The site posed a problem of mixed chemistry. Along one helical face of the target, aromatic and aliphatic side chains lay among polar and charged ones, with a strand and loops offering backbone groups at the margins. A partner had to cover the oily surface without stranding the polar atoms beside it.

The target was a water stress and hypersensitive response domain-containing protein from Vulcanisaeta, possibly a single domain of it: MSGLAFKAVGIRYDYLHAERLQLIPQQTPITFNVNLVIGPNALVRGDVVEIPFSLAASSNPSLVNISIRGALVIQGDAKQIEDIAKSINSGKPPQFVQVMIGQYVFFEVNLLLKELGIPPAMPITPQPQQRQGEGIMYA

The first working design was a helical minibinder of 83 residues: DFLDDAERIVERILEVLEAYKGDDEDVEVIFERFMNFLRNLAKNVDHDFLAELLAALEEVDYDEYFEDYIEEMKEFLREELEN

The two are predicted to dock like this:
């Protein structure tokens, strides 16, 4: 990423859901299939962009489902912010947006998994399926 | 506006670490993910924000169980701010 560094980042959570599907989690490890949709309608207000996202994670074997919606918030140079918004709105989210969302969401997922008595999230096994705004998450 | 200030990020890190306190292997996994988060921040946010993170880590209260982890985070940020 050349040019100006961002002044600040943050995250807003609008929906957090985690449910245990079975009461007998005696076996680990489990893997997650994750679907992350970013955008499509980034909101720019001055030097801030809000980037909506939706994440769904399902375990294999089927023991837990997680669903999270929210927005990544970035403050920076107004031109840089506009360029990020254009990329989001054209279905091409920048890699650092995808990585940052994944990192923030990972913290929430592990708090939710701890409440359900499930070990910290294991390496993610992405399924190659094209969806609007979908990216591969590497947490 | 939902922008995180440095203090909120530090409080969040400690909240997650506290949830796994006593599970040494799990804490190590979680900590490595926090270090990756800090590395990504260092690549993308300005040094003023990183300096605020370091200051927040220097002033935060934490269980001594996490001493080595907190010191590693501080040392990473100190090194980043020197460059």
């Amino acid at each position: 990423m050349s040019g100006l560094a961002f002044k600040a980042v943050g995250i807003r959570y609008d929906y957090l859901h985690a449910e245990r599907l079975q009461l007998i989690p005696q076996q680990t490890p489990i893997t997650f299939n994750v679907n992350l949709v970013i955008g499509p309608n980034a909101l720019v207000r001055g030097d801030v962009v809000e980037i909506p996202f939706s994440l769904a994670a399902s375990s294999n074997p089927s023991l837990v489902n997680i669903s999270i919606r929210g927005a990544l918030v970035i403050q920076g140079d107004a031109k840089q912010i506009e360029d990020i918004a254009k990329s989001i709105n054209s279905g091409k989210p920048p890699q650092f947006v995808q990585v940052m969302i994944g990192q923030y969401v990972f913290f929430e997922v592990n708090l939710l998994l701890k409440e359900l008595g499930i070990p910290p999230a294991m390496p993610i096994t992405p399924q190659p399926q094209q969806r609007q705004g979908e990216g591969i998450m590497y947490a | 506006d939902f922008l995180d200030d440095a203090e909120r990020i530090v409080e969040r890190i400690l909240e997650v670490l506290e949830a796994y306190k006593g599970d040494d292997e799990d804490v190590e996994v979680i900590f490595e993910r926090f270090m990756n988060f800090l590395r990504n921040l260092a690549k993308n946010v300005d040094h003023d924000f990183l300096a605020e993170l370091l200051a927040a880590l220097e002033e935060v209260d934490y269980d001594e169980y996490f001493e080595d982890y907190i010191e590693e985070m501080k040392e990473f940020l100190r090194e980043e701010l020197e460059n």

All structures and effects on binding described here were a model's predictions, not measurements. Every replacement was made in the binder, on the working design of the moment.

## Mutant 1: positions 2 and 33

Phe2, on the first helix, lay against the target's Arg12, and Arg33, on the second, against its Phe106. Phe2 to Leu with Arg33 to Tyr: no predicted change in binding. Leu2 moved to the target's Val73, while Tyr33 kept Phe106, reached Pro123 and hydrogen-bonded to the backbone at Gly102 and Gln103. The binder's Asp4, however, lost its hydrogen bonds to the target's Val9 and Tyr104, so gains and losses may have cancelled. Neither replacement was kept.

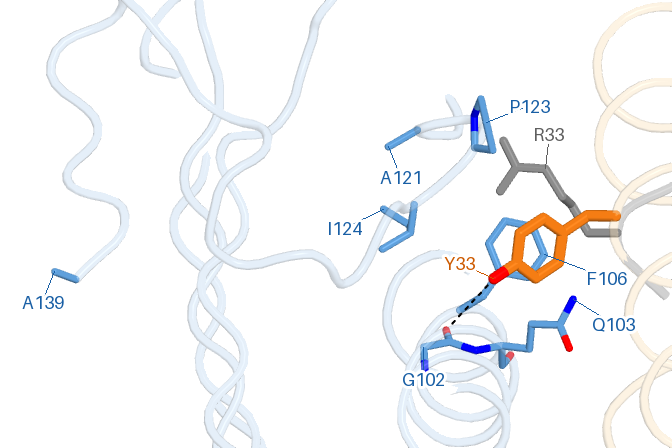
Arg33 to Tyr, with the old side chain in gray, the new one in orange and target residues, including Gly102, Gln103 and Phe106, in blue. Only one of the repeated predictions is pictured each time, with dashes for its possible hydrogen bonds; only those that persist from model to model count as bonds in the text.

## Mutant 2: position 12

The binder's Arg12, on the first helix, formed a salt bridge with the target's Glu108 and touched Leu111. Judged against the working design, Arg12 to Lys conferred improved predicted binding. Lysine preserved the salt bridge but gave up Leu111. A positive charge suited the neighboring carboxylate, though the contacts did not explain why lysine did better. Lys12 was carried forward.

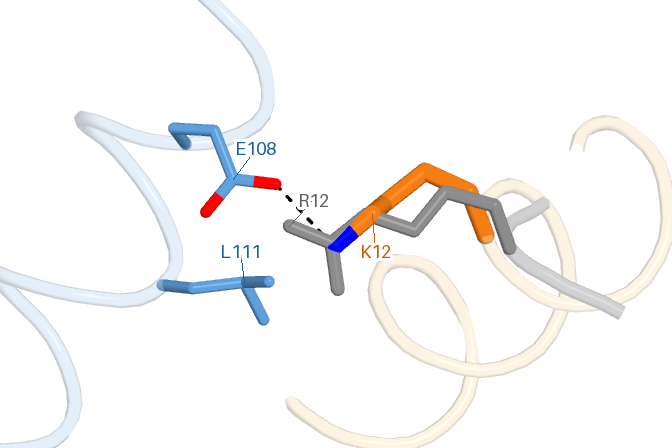
Arg12 to Lys beside the target's Glu108 and Leu111.

## Mutant 3: positions 12 and 46

Lys12 paired with the target's Glu108, and Asp46, in a loop, made a backbone hydrogen bond with its Phe6. Lys12 to Asn with Asp46 to Asn weakened predicted binding. Asn46 retained the backbone bond, but the short, neutral Asn12 had no lasting partner, and the binder's Asn40 and Asn44 lost the target's Phe96. The missing salt bridge was the likelier cause, although it was not tested alone. Both replacements were dropped.

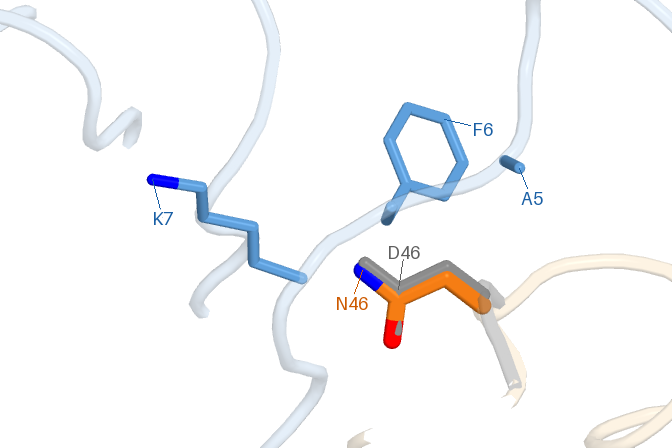
Asp46 to Asn near the target's Ala5, Phe6 and Lys7.

## Mutant 4: positions 2 and 37

Phe2 touched the target's Arg12, while Phe37, on the second helix, sat among its Met100, Gln103, Tyr104 and Phe107. Computationally, the binder carrying Phe2 to Ala and Phe37 to Ala bound far less favorably than the working design. Ala2 still met Arg12, but Ala37 reached only Gln103, and the binder's Asn36 and Asn40 lost their hydrogen bonds to that residue. A methyl group probably could not fill the hydrophobic space left by the ring at 37. The mutant was discarded.

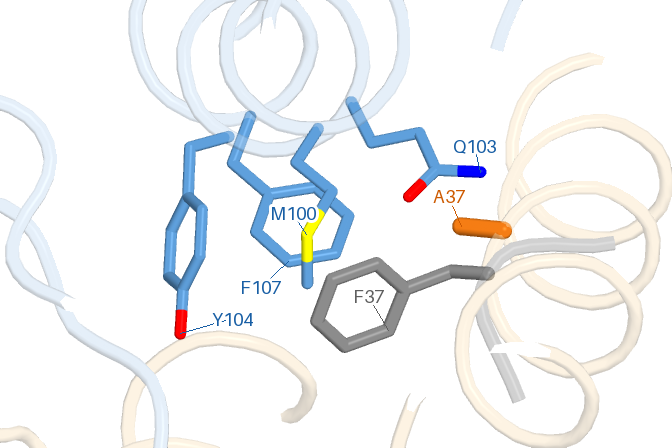
Phe37 to Ala among the target's Met100, Gln103, Tyr104 and Phe107.

## Mutant 5: positions 2 and 15

On the first helix, Phe2 met the target's Arg12 and Glu15 met its Leu111. Phe2 to Leu with Glu15 to Lys: essentially the same predicted binding. Leu2 found the target's Val48, and Lys15 stayed against Leu111. That contact presumably used the hydrocarbon stem common to glutamate and lysine, which would explain the tolerance of a reversed charge. The working design stood.

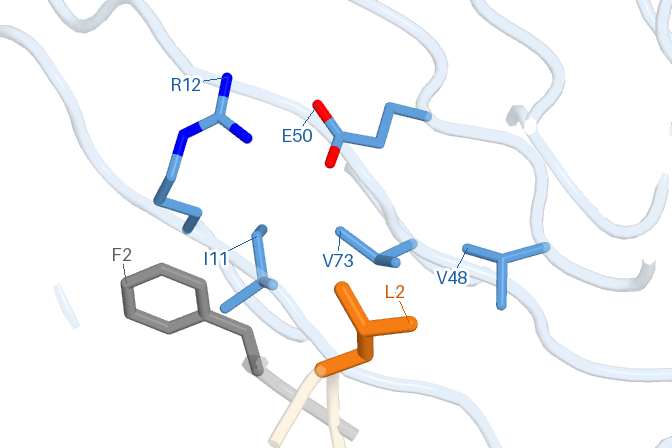
Phe2 to Leu near the target's Arg12, Val48 and Val73.

## Mutant 6: position 37

Phe37 was surrounded by the target's Met100, Gln103, Tyr104 and Phe107. Judged against the working design, Phe37 to Tyr conferred diminished binding in the model. Tyrosine lost Met100 while keeping the other neighbors, and the hydrogen bond from the binder's Asn36 to Gln103 disappeared. In this pose the hydroxyl showed no hydrogen-bond partner, which may have made it costly to accommodate. Phe37 was retained.

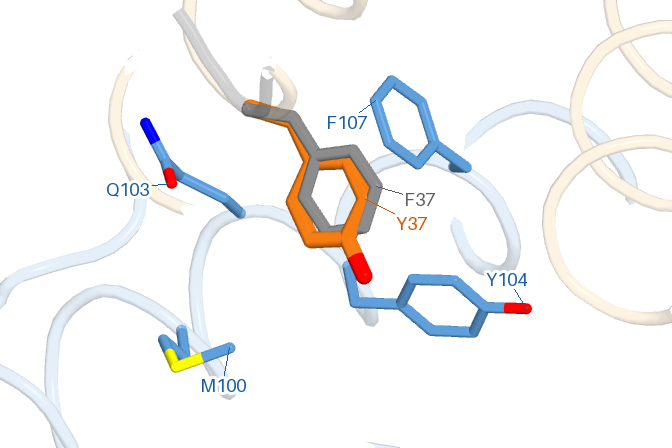
Phe37 to Tyr with the target's Met100, Gln103, Tyr104 and Phe107.

## Mutant 7: positions 37 and 46

Phe37 occupied the same largely hydrophobic cluster, and the backbone of Asp46 bonded to the target's Phe6. Phe37 to Gln with Asp46 to Asn was predicted to weaken binding severely. Gln37 touched only the target's Gln103, Asn46 merely grazed Ala5 and Phe6, and the binder's Lys12 lost its salt bridge. An amide was probably a poor substitute for a ring among methionine and aromatic side chains, though Asn46 may have contributed. Neither replacement survived.

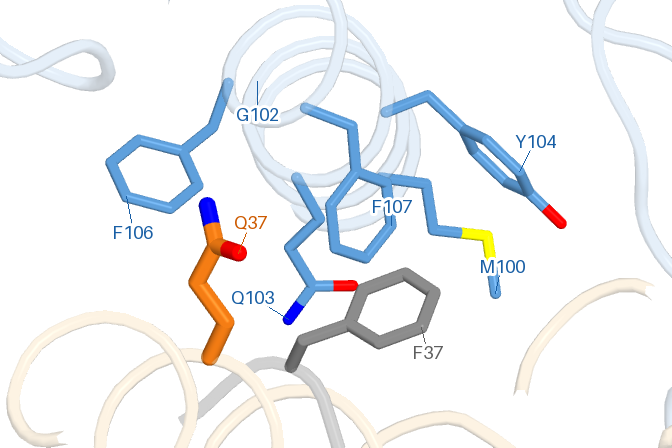
Phe37 to Gln near the target's Met100, Gln103, Tyr104 and Phe107.

## Mutant 8: positions 3 and 19

On the first helix, Leu3 rested on the target's Ala8, Val9, Val73, Ile74 and Gln75, and Ala19 made a backbone hydrogen bond to its Lys114. Computationally, the binder carrying Leu3 to Val and Ala19 to Glu bound unfavorably compared with the working design. Val3 made no steady contact. Glu19 kept the bond to Lys114 but brought its negative charge close to the target's Glu115. Lost packing or repulsion could have been responsible, and both replacements were dropped.

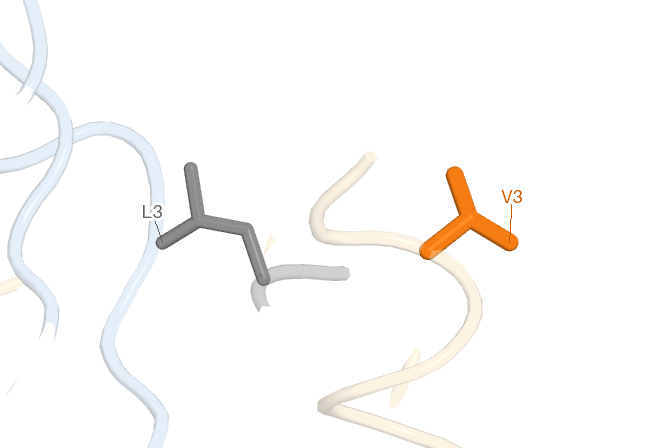
Leu3 to Val, with the old binder laid onto the new pose and no target residue close enough to draw.

## Mutant 9: positions 2 and 29

Phe2 lay against the target's Arg12, while Val29, on the second helix, had no steady partner. Phe2 to Ala with Val29 to Tyr: a better binder, by prediction. Tyr29 reached the target's Phe106, Pro120 and Pro123 and hydrogen-bonded to the backbone of Ala121. Ala2 only brushed the target, and the binder's Leu3 lost Ala8, Val9 and Val73. Aromatic rings sit well against phenylalanine and proline, so Tyr29 was the more plausible source of the gain, though it was not isolated. Both replacements entered the working design.

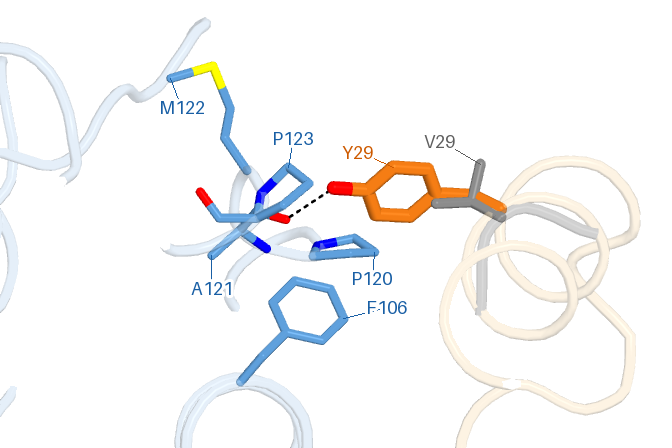
Val29 to Tyr beside the target's Phe106 and its loop from Pro120 to Pro123.

## Mutant 10: position 43

Lys43, late in the second helix, made no lasting contact with the target. Judged against the working design, Lys43 to Glu conferred no appreciable change in predicted binding. Glutamate found no partner either, so the charge here apparently mattered little. Lys43 stayed.

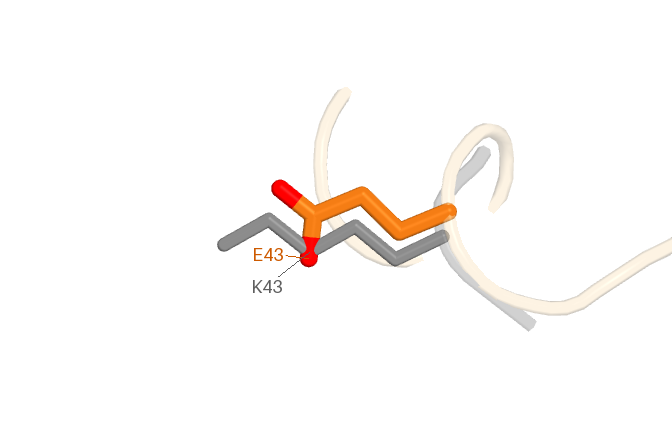
Lys43 to Glu, with no target residue near enough to be drawn.

## Mutant 11: position 33

Arg33 now touched the target's Phe106, Phe107, Pro123 and Ala139 and hydrogen-bonded to the backbone of Tyr138. Arg33 to Ser had no clear effect on computed binding. Serine kept only Phe106. The arginine's wider contacts, some with the very end of the target chain, seemed to be worth little, but the replacement was not adopted.

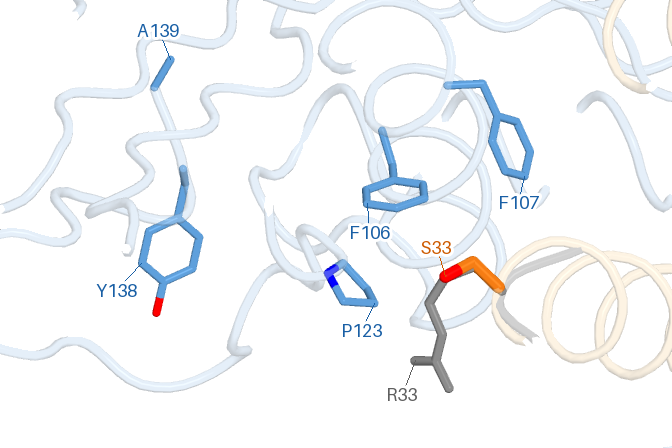
Arg33 to Ser near the target's Phe106, Phe107, Pro123, Tyr138 and Ala139.

## Mutant 12: positions 5 and 23

Asp5, on the first helix, touched the target's Val9, and Asp23, in a loop, had no steady contact. Computationally, the binder carrying Asp5 to Leu and Asp23 to Asn bound comparably to the working design. Leu5 shifted to the target's Gly10, and Asn23 remained unengaged. Glycine presumably gave leucine little hydrophobic surface to cover. Both aspartates were retained.

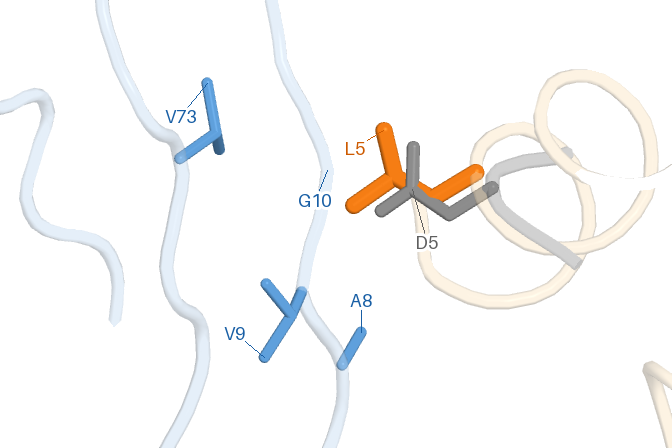
Asp5 to Leu near the target's Ala8, Val9, Gly10 and Val73.

## Mutant 13: positions 2 and 9

Ala2 brushed the target's Lys7 and Ala8, and Ile9, also on the first helix, leaned on its Tyr104. Ala2 to Ser with Ile9 to Met: no real change in predicted binding. Ser2 was as peripheral as alanine, and Met9 only skimmed the target's Val9 and Tyr104. Neither position appeared to bear much load, and the working design was unchanged.

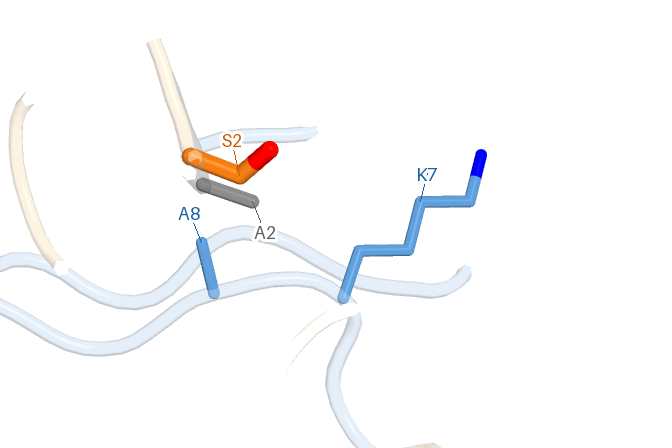
Ala2 to Ser beside the target's Lys7 and Ala8.

## Mutant 14: positions 29 and 36

Tyr29 contacted the target's Phe106, Pro120, Pro123 and Ala121 backbone, while Asn36 grazed its Gln103 and Ala139. Judged against the working design, Tyr29 to Phe with Asn36 to Ser left predicted binding about the same. Phe29 held only Phe106, and Ser36 hydrogen-bonded to Gln103. Either the ring at 29 mattered more than its hydroxyl, or the serine compensated. Neither replacement was kept.

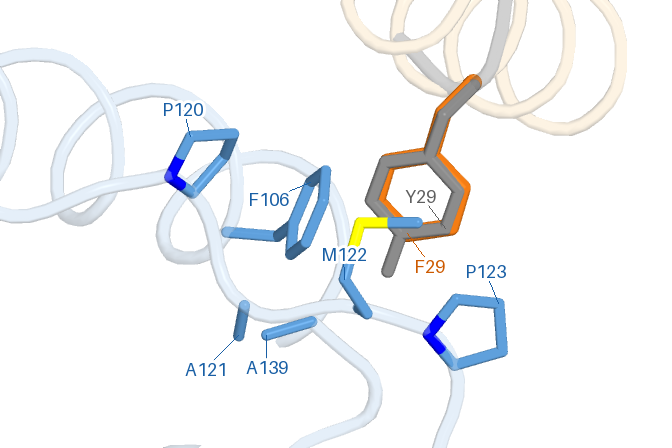
Tyr29 to Phe near the target's Phe106, Pro120, Ala121 and Pro123.

## Mutant 15: positions 37 and 44

Phe37 lay among the target's Met100, Gln103, Tyr104 and Phe107. Asn44, ending the second helix, touched its Phe6 and Phe96 and bonded backbone to backbone with Phe6. Phe37 to Tyr with Asn44 to Leu had no net effect on modelled binding. This time Tyr37 kept Met100 and hydrogen-bonded to Tyr104. Leu44 met the target's Leu4, Phe96 and Met100 and added a backbone bond with Ala5. Better packing at 44, or a satisfied hydroxyl at 37, may have offset the penalty seen with Tyr37 alone. The pair was not adopted.

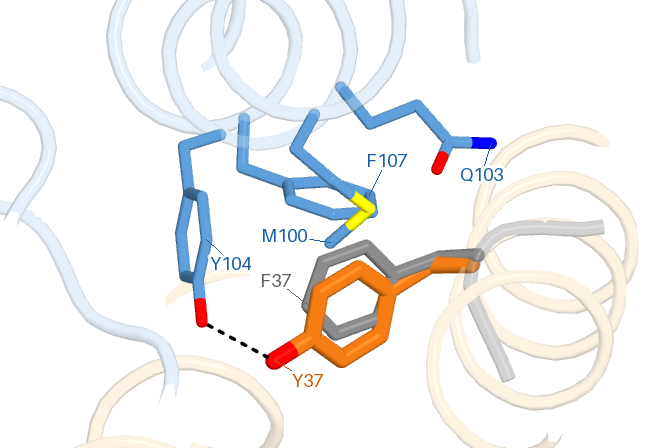
Phe37 to Tyr amid the target's Met100, Gln103, Tyr104 and Phe107.

## Mutant 16: positions 34 and 44

Phe34, on the second helix, touched the target's Phe107, and Asn44 lay by its Phe6 and Phe96. Computationally, the binder carrying Phe34 to Met and Asn44 to Tyr bound favorably compared with the working design. Met34 kept Phe107, which the binder's Val16 now also reached. Tyr44 covered the target's Leu4, Phe96 and Met100, with backbone bonds to Ala5 and Phe6. A ring probably suited this oily patch better than a small amide, but Leu44 had made the same contacts, and the flexible Met34 may have shared the credit. Both replacements were carried forward.

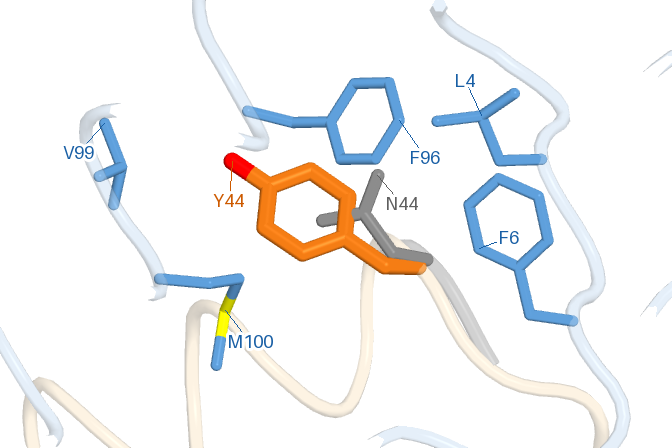
Asn44 to Tyr near the target's Leu4, Phe6, Phe96 and Met100.

## Mutant 17: positions 26 and 40

On the second helix, Asp26 touched the target's Pro120, and Asn40 lay against its Val99 and Gln103, hydrogen-bonding to the latter. Asp26 to Ile with Asn40 to Val: a worse binder in the prediction. Ile26 added the target's Met122 but may have displaced the binder's Tyr29, which lost Pro120. Val40 met Val99 and Met100 but could not hydrogen-bond to Gln103. The extra hydrophobic contact apparently did not repay these losses, and both replacements were dropped.

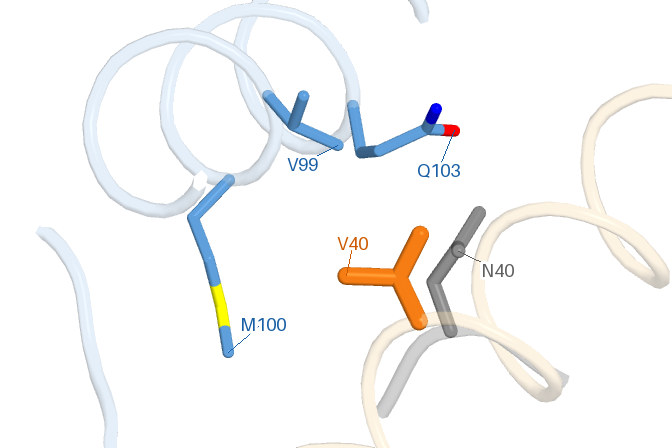
Asn40 to Val beside the target's Val99, Met100 and Gln103.

## What the target asked of a binder

The best design came from mutant 16 and carried Phe2 to Ala, Arg12 to Lys, Val29 to Tyr, Phe34 to Met and Asn44 to Tyr. It was predicted to bind far better than the starting design, through a confidently modelled interface.

Its sequence was: DALDDAERIVEKILEVLEAYKGDDEDVEYIFERMMNFLRNLAKYVDHDFLAELLAALEEVDYDEYFEDYIEEMKEFLREELEN

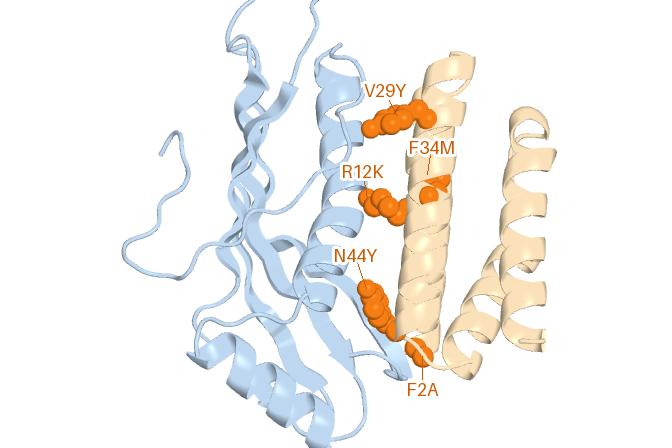
The whole final complex, with the target in pale blue, the binder in pale orange and the side chains that differ from the start as orange spheres.

The predictions favored a hydrophobic stripe along the binder's second helix. At its center was phenylalanine at 37, among the target's Met100, Tyr104 and Phe107. It was flanked by an aromatic ring at 29, facing Phe106 and the proline-bearing loop, and by tyrosine at 44, over Leu4, Phe96 and Met100, with methionine at 34 against Phe107. The last three arrived in paired replacements, so their individual worth remained uncertain.

Around that stripe, the predictions favored matched polar groups: lysine at 12 opposite the target's Glu108, a hydrogen-bonding side chain at 40 for Gln103, and backbone pairing from 44 and 46 to Ala5 and Phe6. Binder positions 2, 15, 33 and 43 were permissive. The choices to avoid, mostly inferred from paired replacements, were a small or polar residue at 37, loss of the positive charge at 12, an acid at 19 near the target's Glu115 together with a shortened side chain at 3, and hydrophobic residues in place of the polar pair at 26 and 40.